# Designing a minibinder against an AbiEii toxin

The target is the nucleotidyltransferase AbiEii toxin of a type IV toxin-antitoxin system from Algoriphagus antarcticus.

Target sequence: MMFGLIFRKERLFPSILILLILLHEEFQKSTPKIRTHRLSRHLYDLGRILESEFAAKALASPELYMDIVHHRRVLTKINGLDYSKHAPKYLNPIPPTSMRDSWATDYKIMQEHMIYGDSLPFEQLLSKLTGLKAKINQLDWEIEVKK

Starting binder: PTEEEEKIEDKAEDLFQDMAEVLLEFKFVDPDDKEAKKELLEEAKEDRKEFEAFLKKYPNNKSVQKDFKKAEKNFEYIRENQ

Modelled complex:
């Protein structure tokens, strides 16, 4: 039962599409406004979910993708963000190079204090997520953009 | 706005977005997963507490007041839909 509790707790994390969109929004901010504290868990969770059949289902779910984008744009938007960039071909879940050291540090803290199992070294996680980025950037789903 | 006012506004936006992210997770959680919904409510309570502390530091700041009201509306949705 101890292992079941660990996996159950990790199942409370949002779907791959939610994580992709939230990370994308964060990294579209100007560099001084990009948050770091405790946010590298989203990269970890994304890496974990990629190993499941959930990833393929998510990349076949344009309606769910559009529902999430609509919710963010209409109900909880970040001021000043260009929501036309939420089209899959522009989506970027990878920290900009200037932020990599701070995000690597946050990830190390999370590995030491919050993860009770295997976790990839940060650079391997980013390599894995770069592959995911390439897949989602090939999708041709369109986002309606209001001027 | 001054540089100090911009920092206050940025922090209020960050605190609002912390709650908004919990709301997003809550809206897409399995409605029958009562434990997950309860854990999201506890996360929302922590976010609310942090924002309340920030509002107490800047009780007359219009941006902080506005973003707090939005966060409270999101919190109430999570609480009411357990």
């Amino acid at each position: 039962m101890m292992f079941g509790l660990i996996f159950r707790k990790e199942r409370l994390f949002p779907s791959i599409l939610i994580l992709l969109i939230l990370l994308h929004e964060e990294f579209q901010k100007s560099t001084p406004k990009i948050r770091t504290h405790r946010l590298s868990r989203h990269l970890y969770d994304l890496g974990r979910i990629l190993e499941s059949e959930f990833a393929a289902k998510a990349l076949a779910s344009p309606e769910l993708y559009m529902d999430i984008v609509h919710h963010r744009r209409v109900l909880t938007k970040i001021n000043g963000l260009d929501y036309s960039k939420h089209a899959p071909k522009y989506l970027n879940p990878i920290p900009p190079t200037s932020m990599r050291d701070s995000w690597a540090t946050d990830y190390k803290i999370m590995q030491e204090h919050m993860i009770y199992g295997d976790s990839l070294p940060f650079e391997q996680l980013l390599s894995k997520l770069t592959g995911l980025k390439a897949k989602i950037n090939q999708l041709d789903w369109e986002i309606e953009v209001k001027k | 706005p001054t540089e100090e006012e911009e920092k206050i506004e940025d922090k209020a936006e960050d605190l609002f977005q912390d709650m908004a992210e919990v709301l997003l997770e809550f809206k897409f959680v399995d409605p029958d997963d009562k434990e997950a919904k309860k854990e999201l409510l506890e996360e929302a309570k922590e976010d609310r507490k942090e924002f309340e502390a920030f509002l107490k530091k800047y009780p007359n700041n219009k941006s902080v007041q506005k973003d707090f009201k939005k966060a409270e509306k999101n919190f109430e949705y999570i609480r009411e839909n357990q």

Every structure and binding effect described here is a computer prediction, not a laboratory measurement.

## 1. Positions 24 and 39

The first candidate changes binder leucine 24 to glutamine and glutamate 39 to leucine. Leu24, in helix 1, nestles among the target's Ile18, Leu22, Ile68, His71 and Arg72; Glu39, in helix 2, has no lasting contact. Is the prediction stronger binding, weaker binding or no change?

Much weaker. No reliable bound arrangement emerges. A polar amide may suit Leu24's greasy pocket poorly, though either edit could contribute.

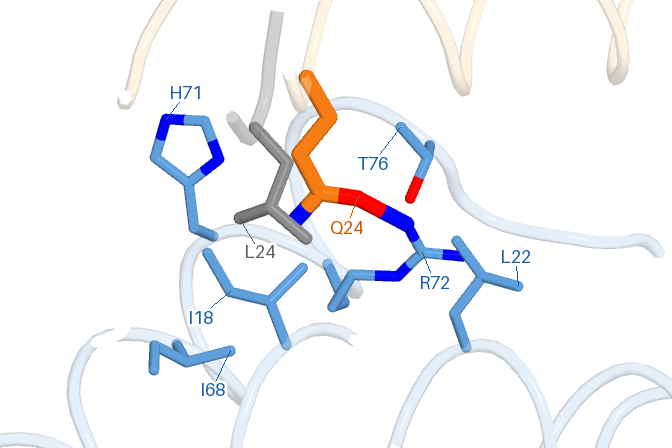
Leucine 24 to glutamine near target Ile18, Leu22 and Ile68, with the old side chain gray, the new one orange and target residues blue. Throughout, dashed lines are the polar contacts of just the one model drawn; the text follows the consensus of the predictions, so the two can differ.

## 2. Position 43

Binder Glu43, in helix 2, forms a salt bridge with target Arg41. Which way does predicted affinity move with glutamate 43 to aspartate?

It stays about level. The shorter acid only grazes target Met2, suggesting the bridge is dispensable. The starting binder remains the working design.

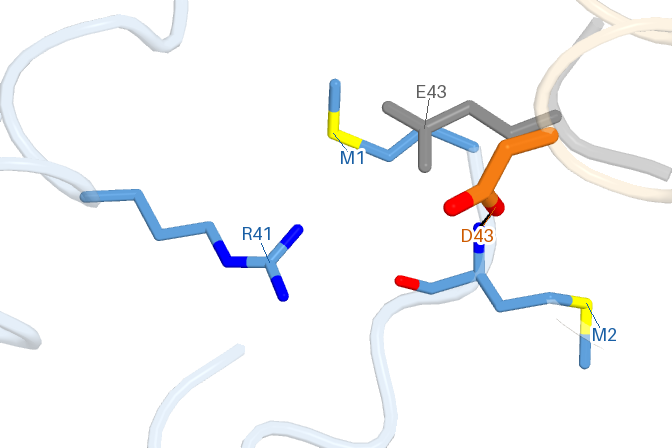
Glutamate 43 to aspartate, with target Met1, Met2 and Arg41.

## 3. Positions 27 and 39

Binder Lys27, in helix 1, lies against target His71, while Glu39 has no regular partner. Are lysine 27 to alanine and glutamate 39 to tyrosine harmful or helpful?

Harmful, the prediction says. Ala27 still meets His71 and Tyr39 reaches target Leu5, but binder Leu24 loses target Ile68. Lysine's long chain may cover His71 better than a methyl group can.

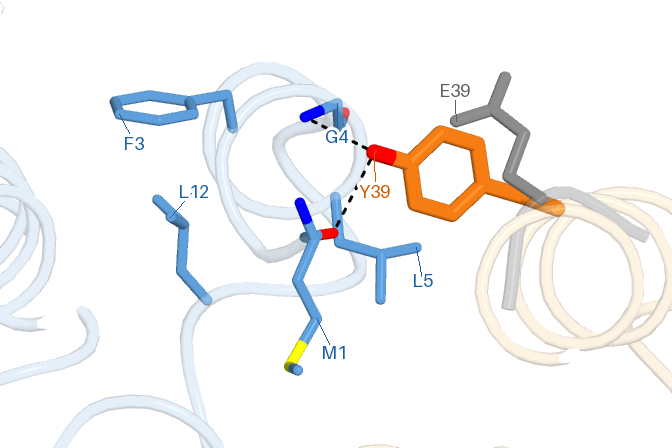
Glutamate 39 to tyrosine, with target Phe3, Leu5 and Leu12.

## 4. Position 33

Binder Asp33, in the loop after helix 1, pairs with target Arg8. Does aspartate 33 to serine give a worse predicted binder than the working design?

No, a better one, and it becomes the working design. Ser33 rests against target Glu10, while binder Glu25 gains target Ile18 and binder Glu43 pairs with target Arg11. A small, neutral residue may let the loop settle more comfortably.

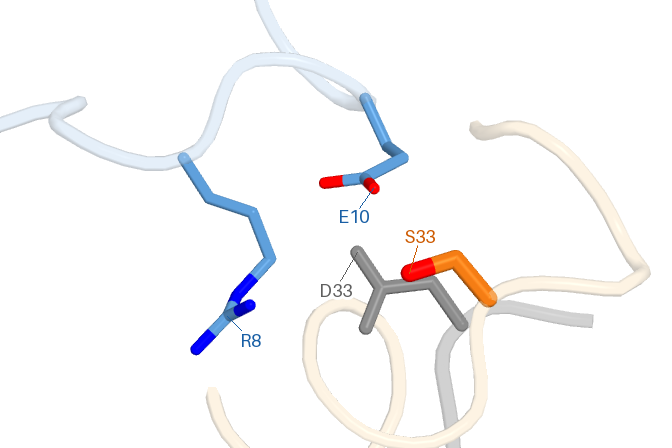
Aspartate 33 to serine, with target Arg8 and Glu10.

## 5. Position 20

Binder Ala20, in helix 1, sits against target Thr76. Would alanine 20 to glycine make any difference to modelled binding?

Yes, it weakens it. Gly20 only skims the target's Arg72 and Thr76. Removing the methyl group probably loosens a snug fit, and glycine also tends to destabilize helices.

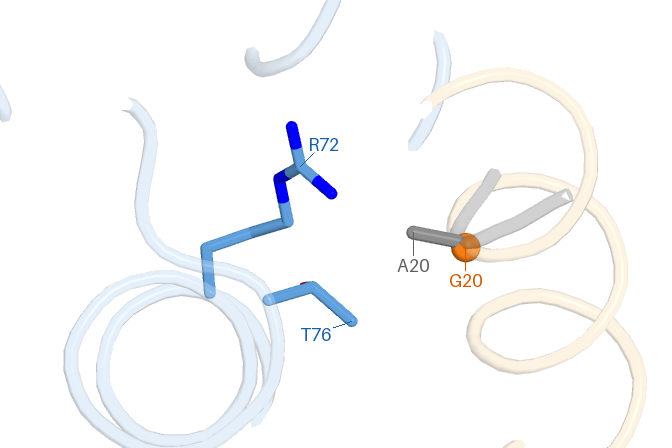
Alanine 20 to glycine, with target Arg72 and Thr76.

## 6. Positions 10 and 20

In helix 1, binder Asp10 bridges to target Lys33, and Ala20 meets target Thr76. Do aspartate 10 to glutamine and alanine 20 to glutamate compromise binding?

Yes, predicted binding suffers. Gln10 loses Lys33. Glu20 bonds to the target's Arg72 and Thr76, but binder Gln17 gives up its hydrogen bonds to both. The new acid may simply displace a useful neighbour, though the lost charge at 10 could also matter.

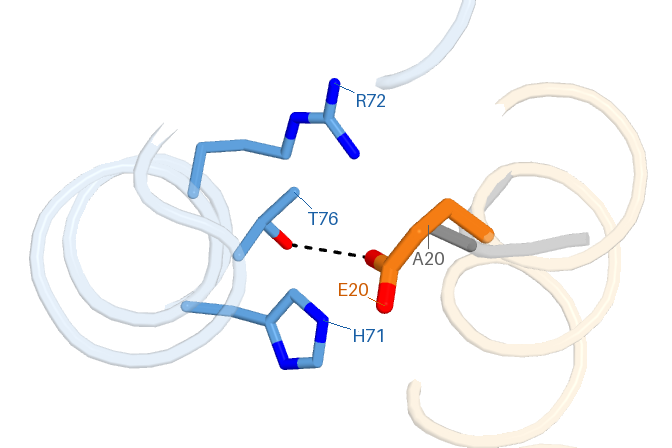
Alanine 20 to glutamate, with target His71, Arg72 and Thr76.

## 7. Position 24

This candidate makes leucine 24 to glutamine alone, in the pocket lined by the target's Ile18, Leu22, Ile68, His71 and Arg72. Should we expect stronger, weaker or unchanged binding?

Far weaker, as modelled. Gln24 hydrogen-bonds to Arg72 but loses Leu22 and Ile68. One polar bond apparently cannot replace leucine's hydrophobic packing.

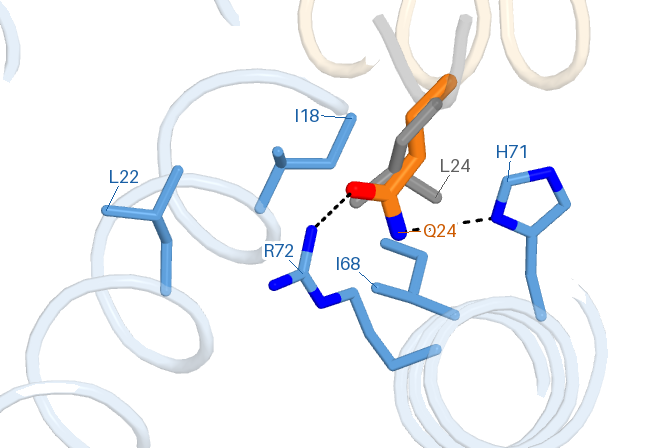
Leucine 24 to glutamine, with target Ile18, Leu22, Ile68, His71 and Arg72.

## 8. Positions 24 and 35

Binder Leu24 fills its pocket, and Glu35, in helix 2, leans on target Arg8. Where does computed affinity go with leucine 24 to histidine and glutamate 35 to glutamine?

Sharply downward, with no dependable placement of the binder. A flat, polar ring is plausibly a poor substitute for leucine, although the edits cannot be separated here.

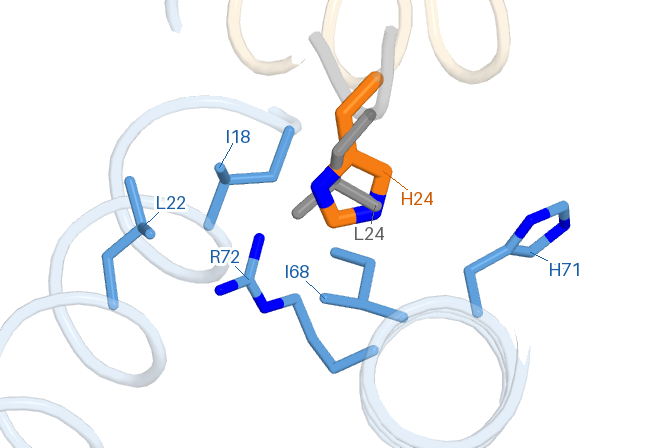
Leucine 24 to histidine, with target Ile18, Leu22, Ile68, His71 and Arg72.

## 9. Positions 24 and 43

Binder Leu24 reaches the target's Leu22 and Ile68 among others, and Glu43 now pairs with target Arg11. Do leucine 24 to methionine and glutamate 43 to leucine hurt or help?

They are predicted to hurt badly. Met24 keeps only the target's Ile18 and His71, while Leu43 trades its bridge for target Met2. Hydrophobicity alone may not suffice at 24: leucine's branched shape could matter too.

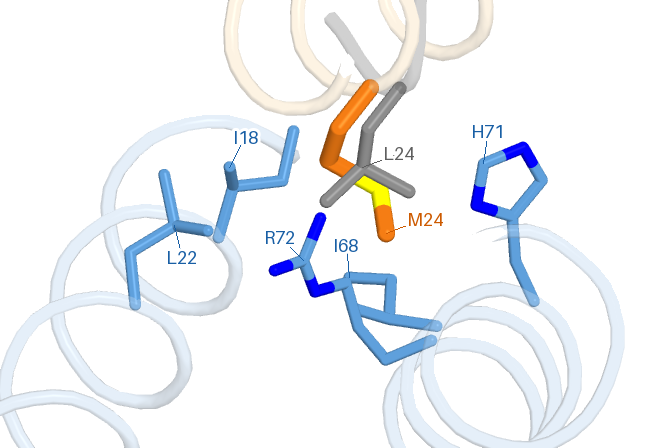
Leucine 24 to methionine, with target Ile18, Leu22, Ile68, His71 and Arg72.

## 10. Positions 13 and 39

Binder Glu13, in helix 1, brushes the target loop from Lys77 to Asn79, and Glu39 now bridges to the target's Arg8 and Arg11. With glutamate 13 to arginine and glutamate 39 to aspartate, is the candidate worse than the working design?

Yes, far worse in the prediction. Asp39 keeps only Arg8, and Arg13 lands near target Lys33, where like charges probably repel. Binder Gln17 also loses hydrogen bonds to the target's Arg72 and Thr76.

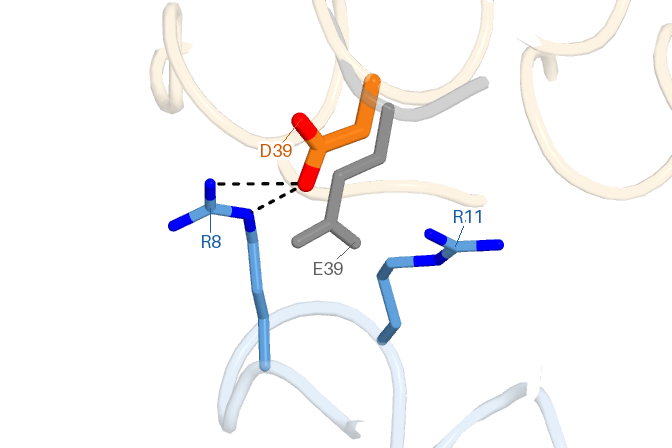
Glutamate 39 to aspartate, with target Arg8 and Arg11.

## 11. Positions 25 and 74

Binder Glu25, in helix 1, pairs with target Arg11 and touches target Ile18; Asn74, in helix 3, has no settled contact. Would glutamate 25 to phenylalanine and asparagine 74 to histidine alter binding?

Yes, it is predicted to strengthen, and both edits enter the working design. Phe25 settles among the target's Phe3, Ser15, Ile18 and Leu19, and His74 meets target Thr76. Covering that largely nonpolar patch is a plausible benefit, but neither edit is tested alone.

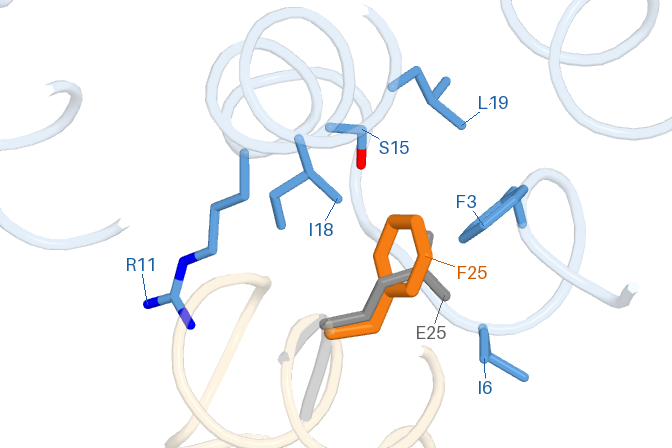
Glutamate 25 to phenylalanine, with target Phe3, Ser15, Ile18 and Leu19.

## 12. Positions 33 and 70

Binder Ser33 now just grazes target Ile6, and Lys70, in helix 3, has no consistent partner. Is binding compromised by serine 33 to aspartate and lysine 70 to arginine?

Yes, severely, in the prediction. Asp33 pairs with target Arg11 and Arg70 brushes target Lys77, but the binder shifts, and its Glu13 and Asp14 lose the target's Asn79 and Arg35. This fits the earlier preference for serine, though Arg70 may contribute.

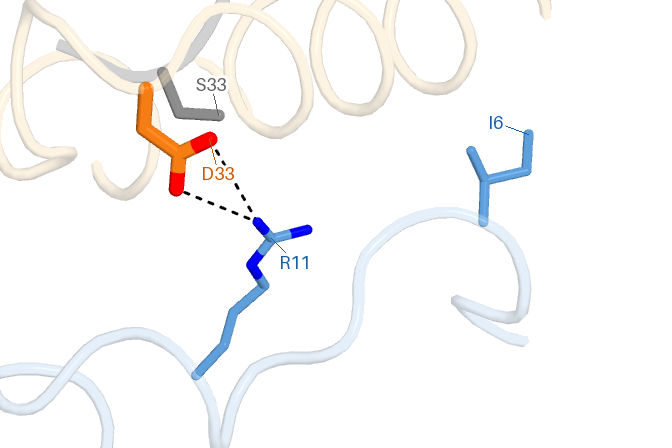
Serine 33 to aspartate, with target Ile6 and Arg11.

## 13. Positions 27 and 36

Binder Lys27 lies along target His71, and Ala36, in helix 2, fits against the target's Ile6 and Phe7. How would you class lysine 27 to serine with alanine 36 to glycine: stronger, weaker or unchanged?

Weaker, by prediction. Ser27 hydrogen-bonds to His71, but Gly36 loses its contacts and the binder moves. Both edits remove nonpolar surface, which may explain the decline.

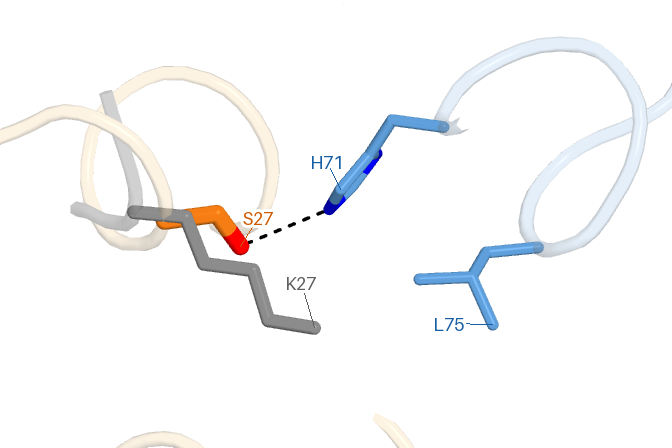
Lysine 27 to serine, with target His71 and Leu75.

## 14. Position 27

Next comes lysine 27 to serine by itself, at the binder's contact with target His71. In which direction does modelled affinity move?

Downward. Ser27 touches and hydrogen-bonds to His71, yet binder Glu6 loses target Lys33 and binder Glu13 loses target Asn79. As with the alanine candidate, lysine's length or charge seems to be missed; the local contacts do not say which.

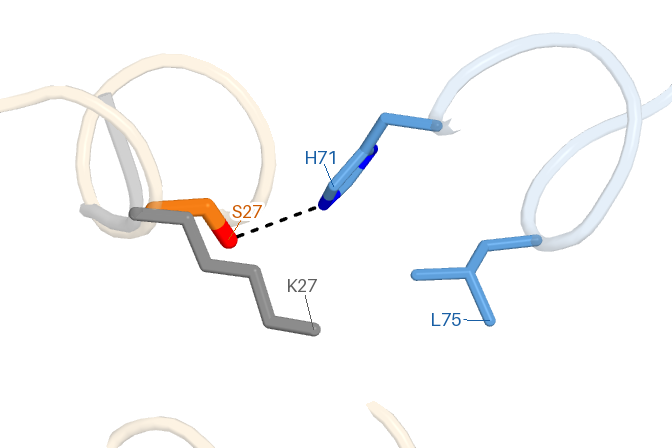
Lysine 27 to serine, with target His71 and Leu75.

## 15. Positions 13 and 39

Binder Glu13 hydrogen-bonds to the backbone of target Asn79, and Glu39 now rests on target Ile6. Are glutamate 13 to asparagine and glutamate 39 to phenylalanine helpful or harmful?

Harmful, according to the prediction. Phe39 keeps Ile6 and adds target Met2, but Asn13 holds no lasting contact. It may be too short to reach the target's loop.

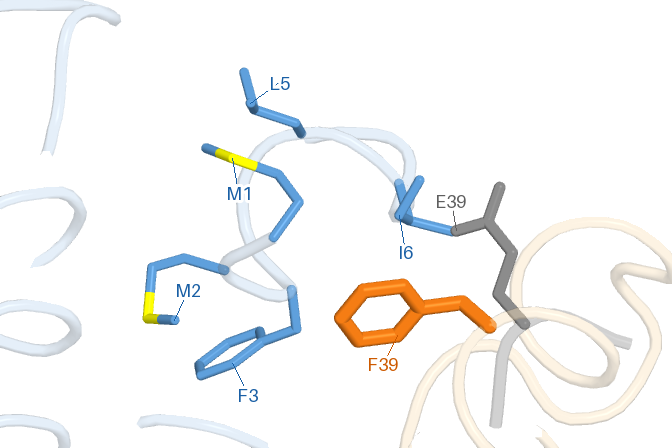
Glutamate 39 to phenylalanine, with target Met2, Phe3 and Ile6.

## 16. Positions 33 and 74

Binder Ser33 skims target Ile6, and His74 sits on target Thr76. Do serine 33 to asparagine and histidine 74 to tyrosine leave a poorer binder than the working design?

Yes, predicted binding is poorer. Asn33 grazes target Leu12, while Tyr74 keeps Thr76 and bonds to the backbone of target Leu75. Binder Glu13 and Asp14 lose their links to the target's Asn79 and Arg35, so the larger side chains may disturb the overall seating.

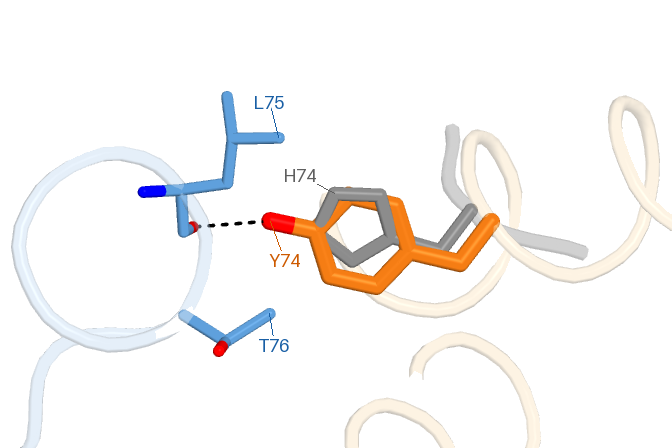
Histidine 74 to tyrosine, with target Leu75 and Thr76.

## 17. Positions 18 and 43

Binder Asp18, in helix 1, pairs with target Arg38, while Glu43 hardly reaches the target's Met1 and Met2. Would aspartate 18 to glutamine and glutamate 43 to aspartate change binding?

Essentially no change is predicted, and the working design stays. Gln18 brushes target Arg35 and Asp43 meets Met2. Binder Asp14 and Glu21 also lose salt bridges, suggesting that these charge pairs contribute little.

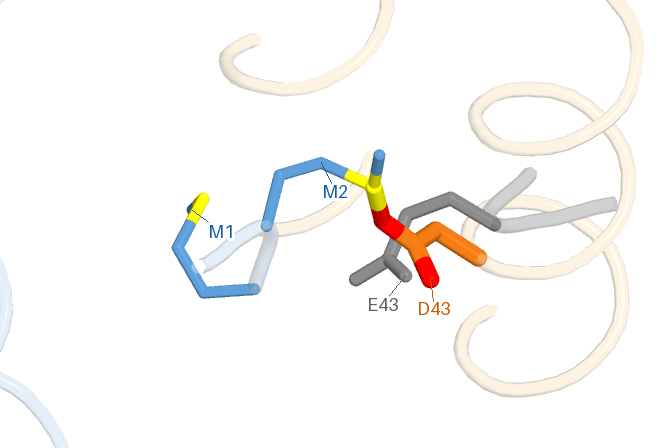
Glutamate 43 to aspartate, with target Met1 and Met2.

## 18. Position 24

Binder Leu24 still occupies the pocket of the target's Ile18, Leu22, Ile68, His71 and Arg72, now with Phe25 next to it. Does leucine 24 to glutamine compromise binding in this setting?

Yes, the predicted loss is large. Gln24 retains only Ile18 and Arg72. The neighbouring aromatic patch apparently cannot make up for a poorly filled pocket.

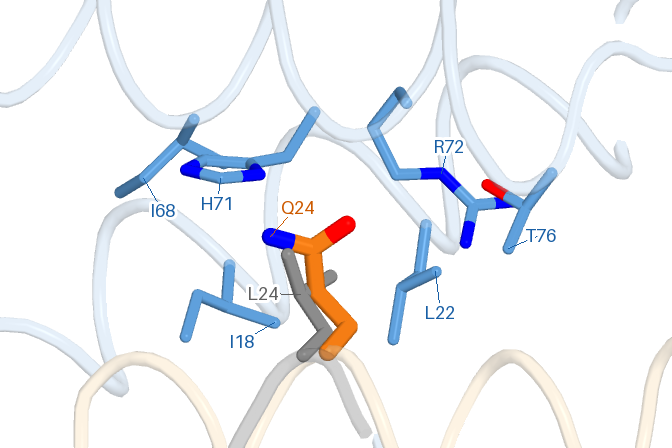
Leucine 24 to glutamine, with target Ile18, Leu22, Ile68, His71 and Arg72.

## 19. Positions 24 and 25

Beside binder Leu24 in its pocket, Phe25 covers the target's Phe3, Ser15, Ile18 and Leu19. Do leucine 24 to alanine and phenylalanine 25 to methionine make binding stronger, weaker or no different?

Much weaker, as computed. Ala24 scarcely reaches the pocket walls, and Met25 keeps only Ile18 and Leu19. Together they probably leave the hydrophobic centre underfilled.

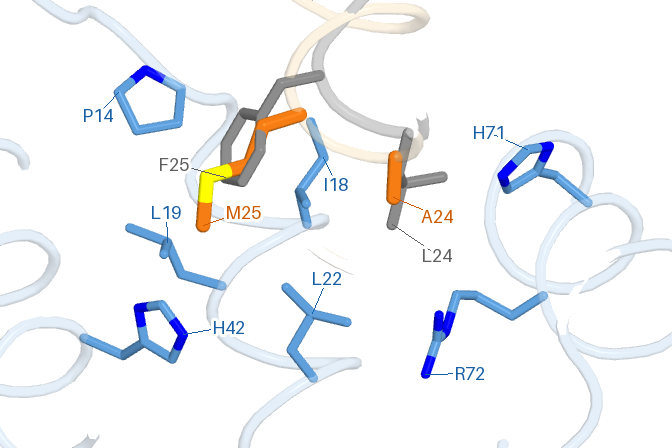
Leucine 24 to alanine and phenylalanine 25 to methionine, with target Ile18, Leu19, Leu22 and His71.

## What this target wants

The best design is candidate 11, carrying aspartate 33 to serine, glutamate 25 to phenylalanine and asparagine 74 to histidine. It is predicted to bind far better than the start, with a confidently modelled interface.

Final binder: PTEEEEKIEDKAEDLFQDMAEVLLFFKFVDPDSKEAKKELLEEAKEDRKEFEAFLKKYPNNKSVQKDFKKAEKHFEYIRENQ

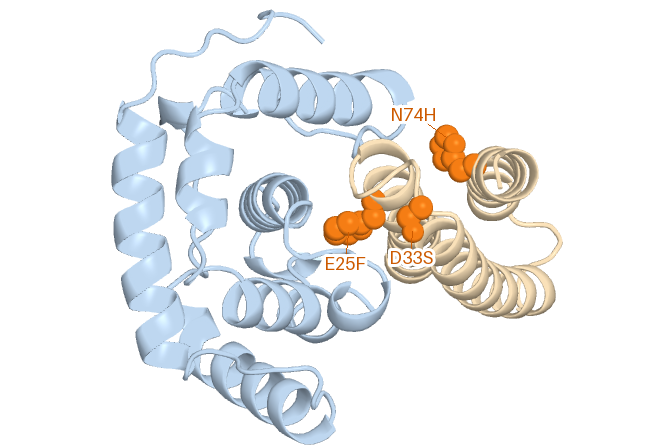
The whole final complex, with the target pale blue, the binder pale orange and side chains that differ from the start as orange spheres.

Above all, the predictions favor a well-filled hydrophobic centre on binder helix 1. Leu24 belongs among the target's Ile18, Leu22 and Ile68; every candidate replacing it fares far worse. Beside it, they favor an aromatic Phe25 over the target's Phe3 and Leu19, introduced together with His74 against target Thr76. Binder Phe28, never edited, extends the centre to the target's Leu64 and Ile68.

Around this centre, the predictions favor binder Ala20 against target Thr76, the long Lys27 against target His71, and a small, neutral Ser33 in the loop. They also seem to favor keeping Gln17's hydrogen bonds to the target's Arg72 and Thr76, Glu13 by target Asn79, and acidic Glu6 and Asp10 by target Lys33, though that evidence is indirect or comes from paired edits. Binder positions 18 and 43 tolerate mild changes.

The predictions argue against polar or undersized residues at binder position 24, glycine at packed helical sites, and probably positive charge near target Lys33. They give little reason to pursue a new salt bridge or hydrogen bond at the expense of the existing fit.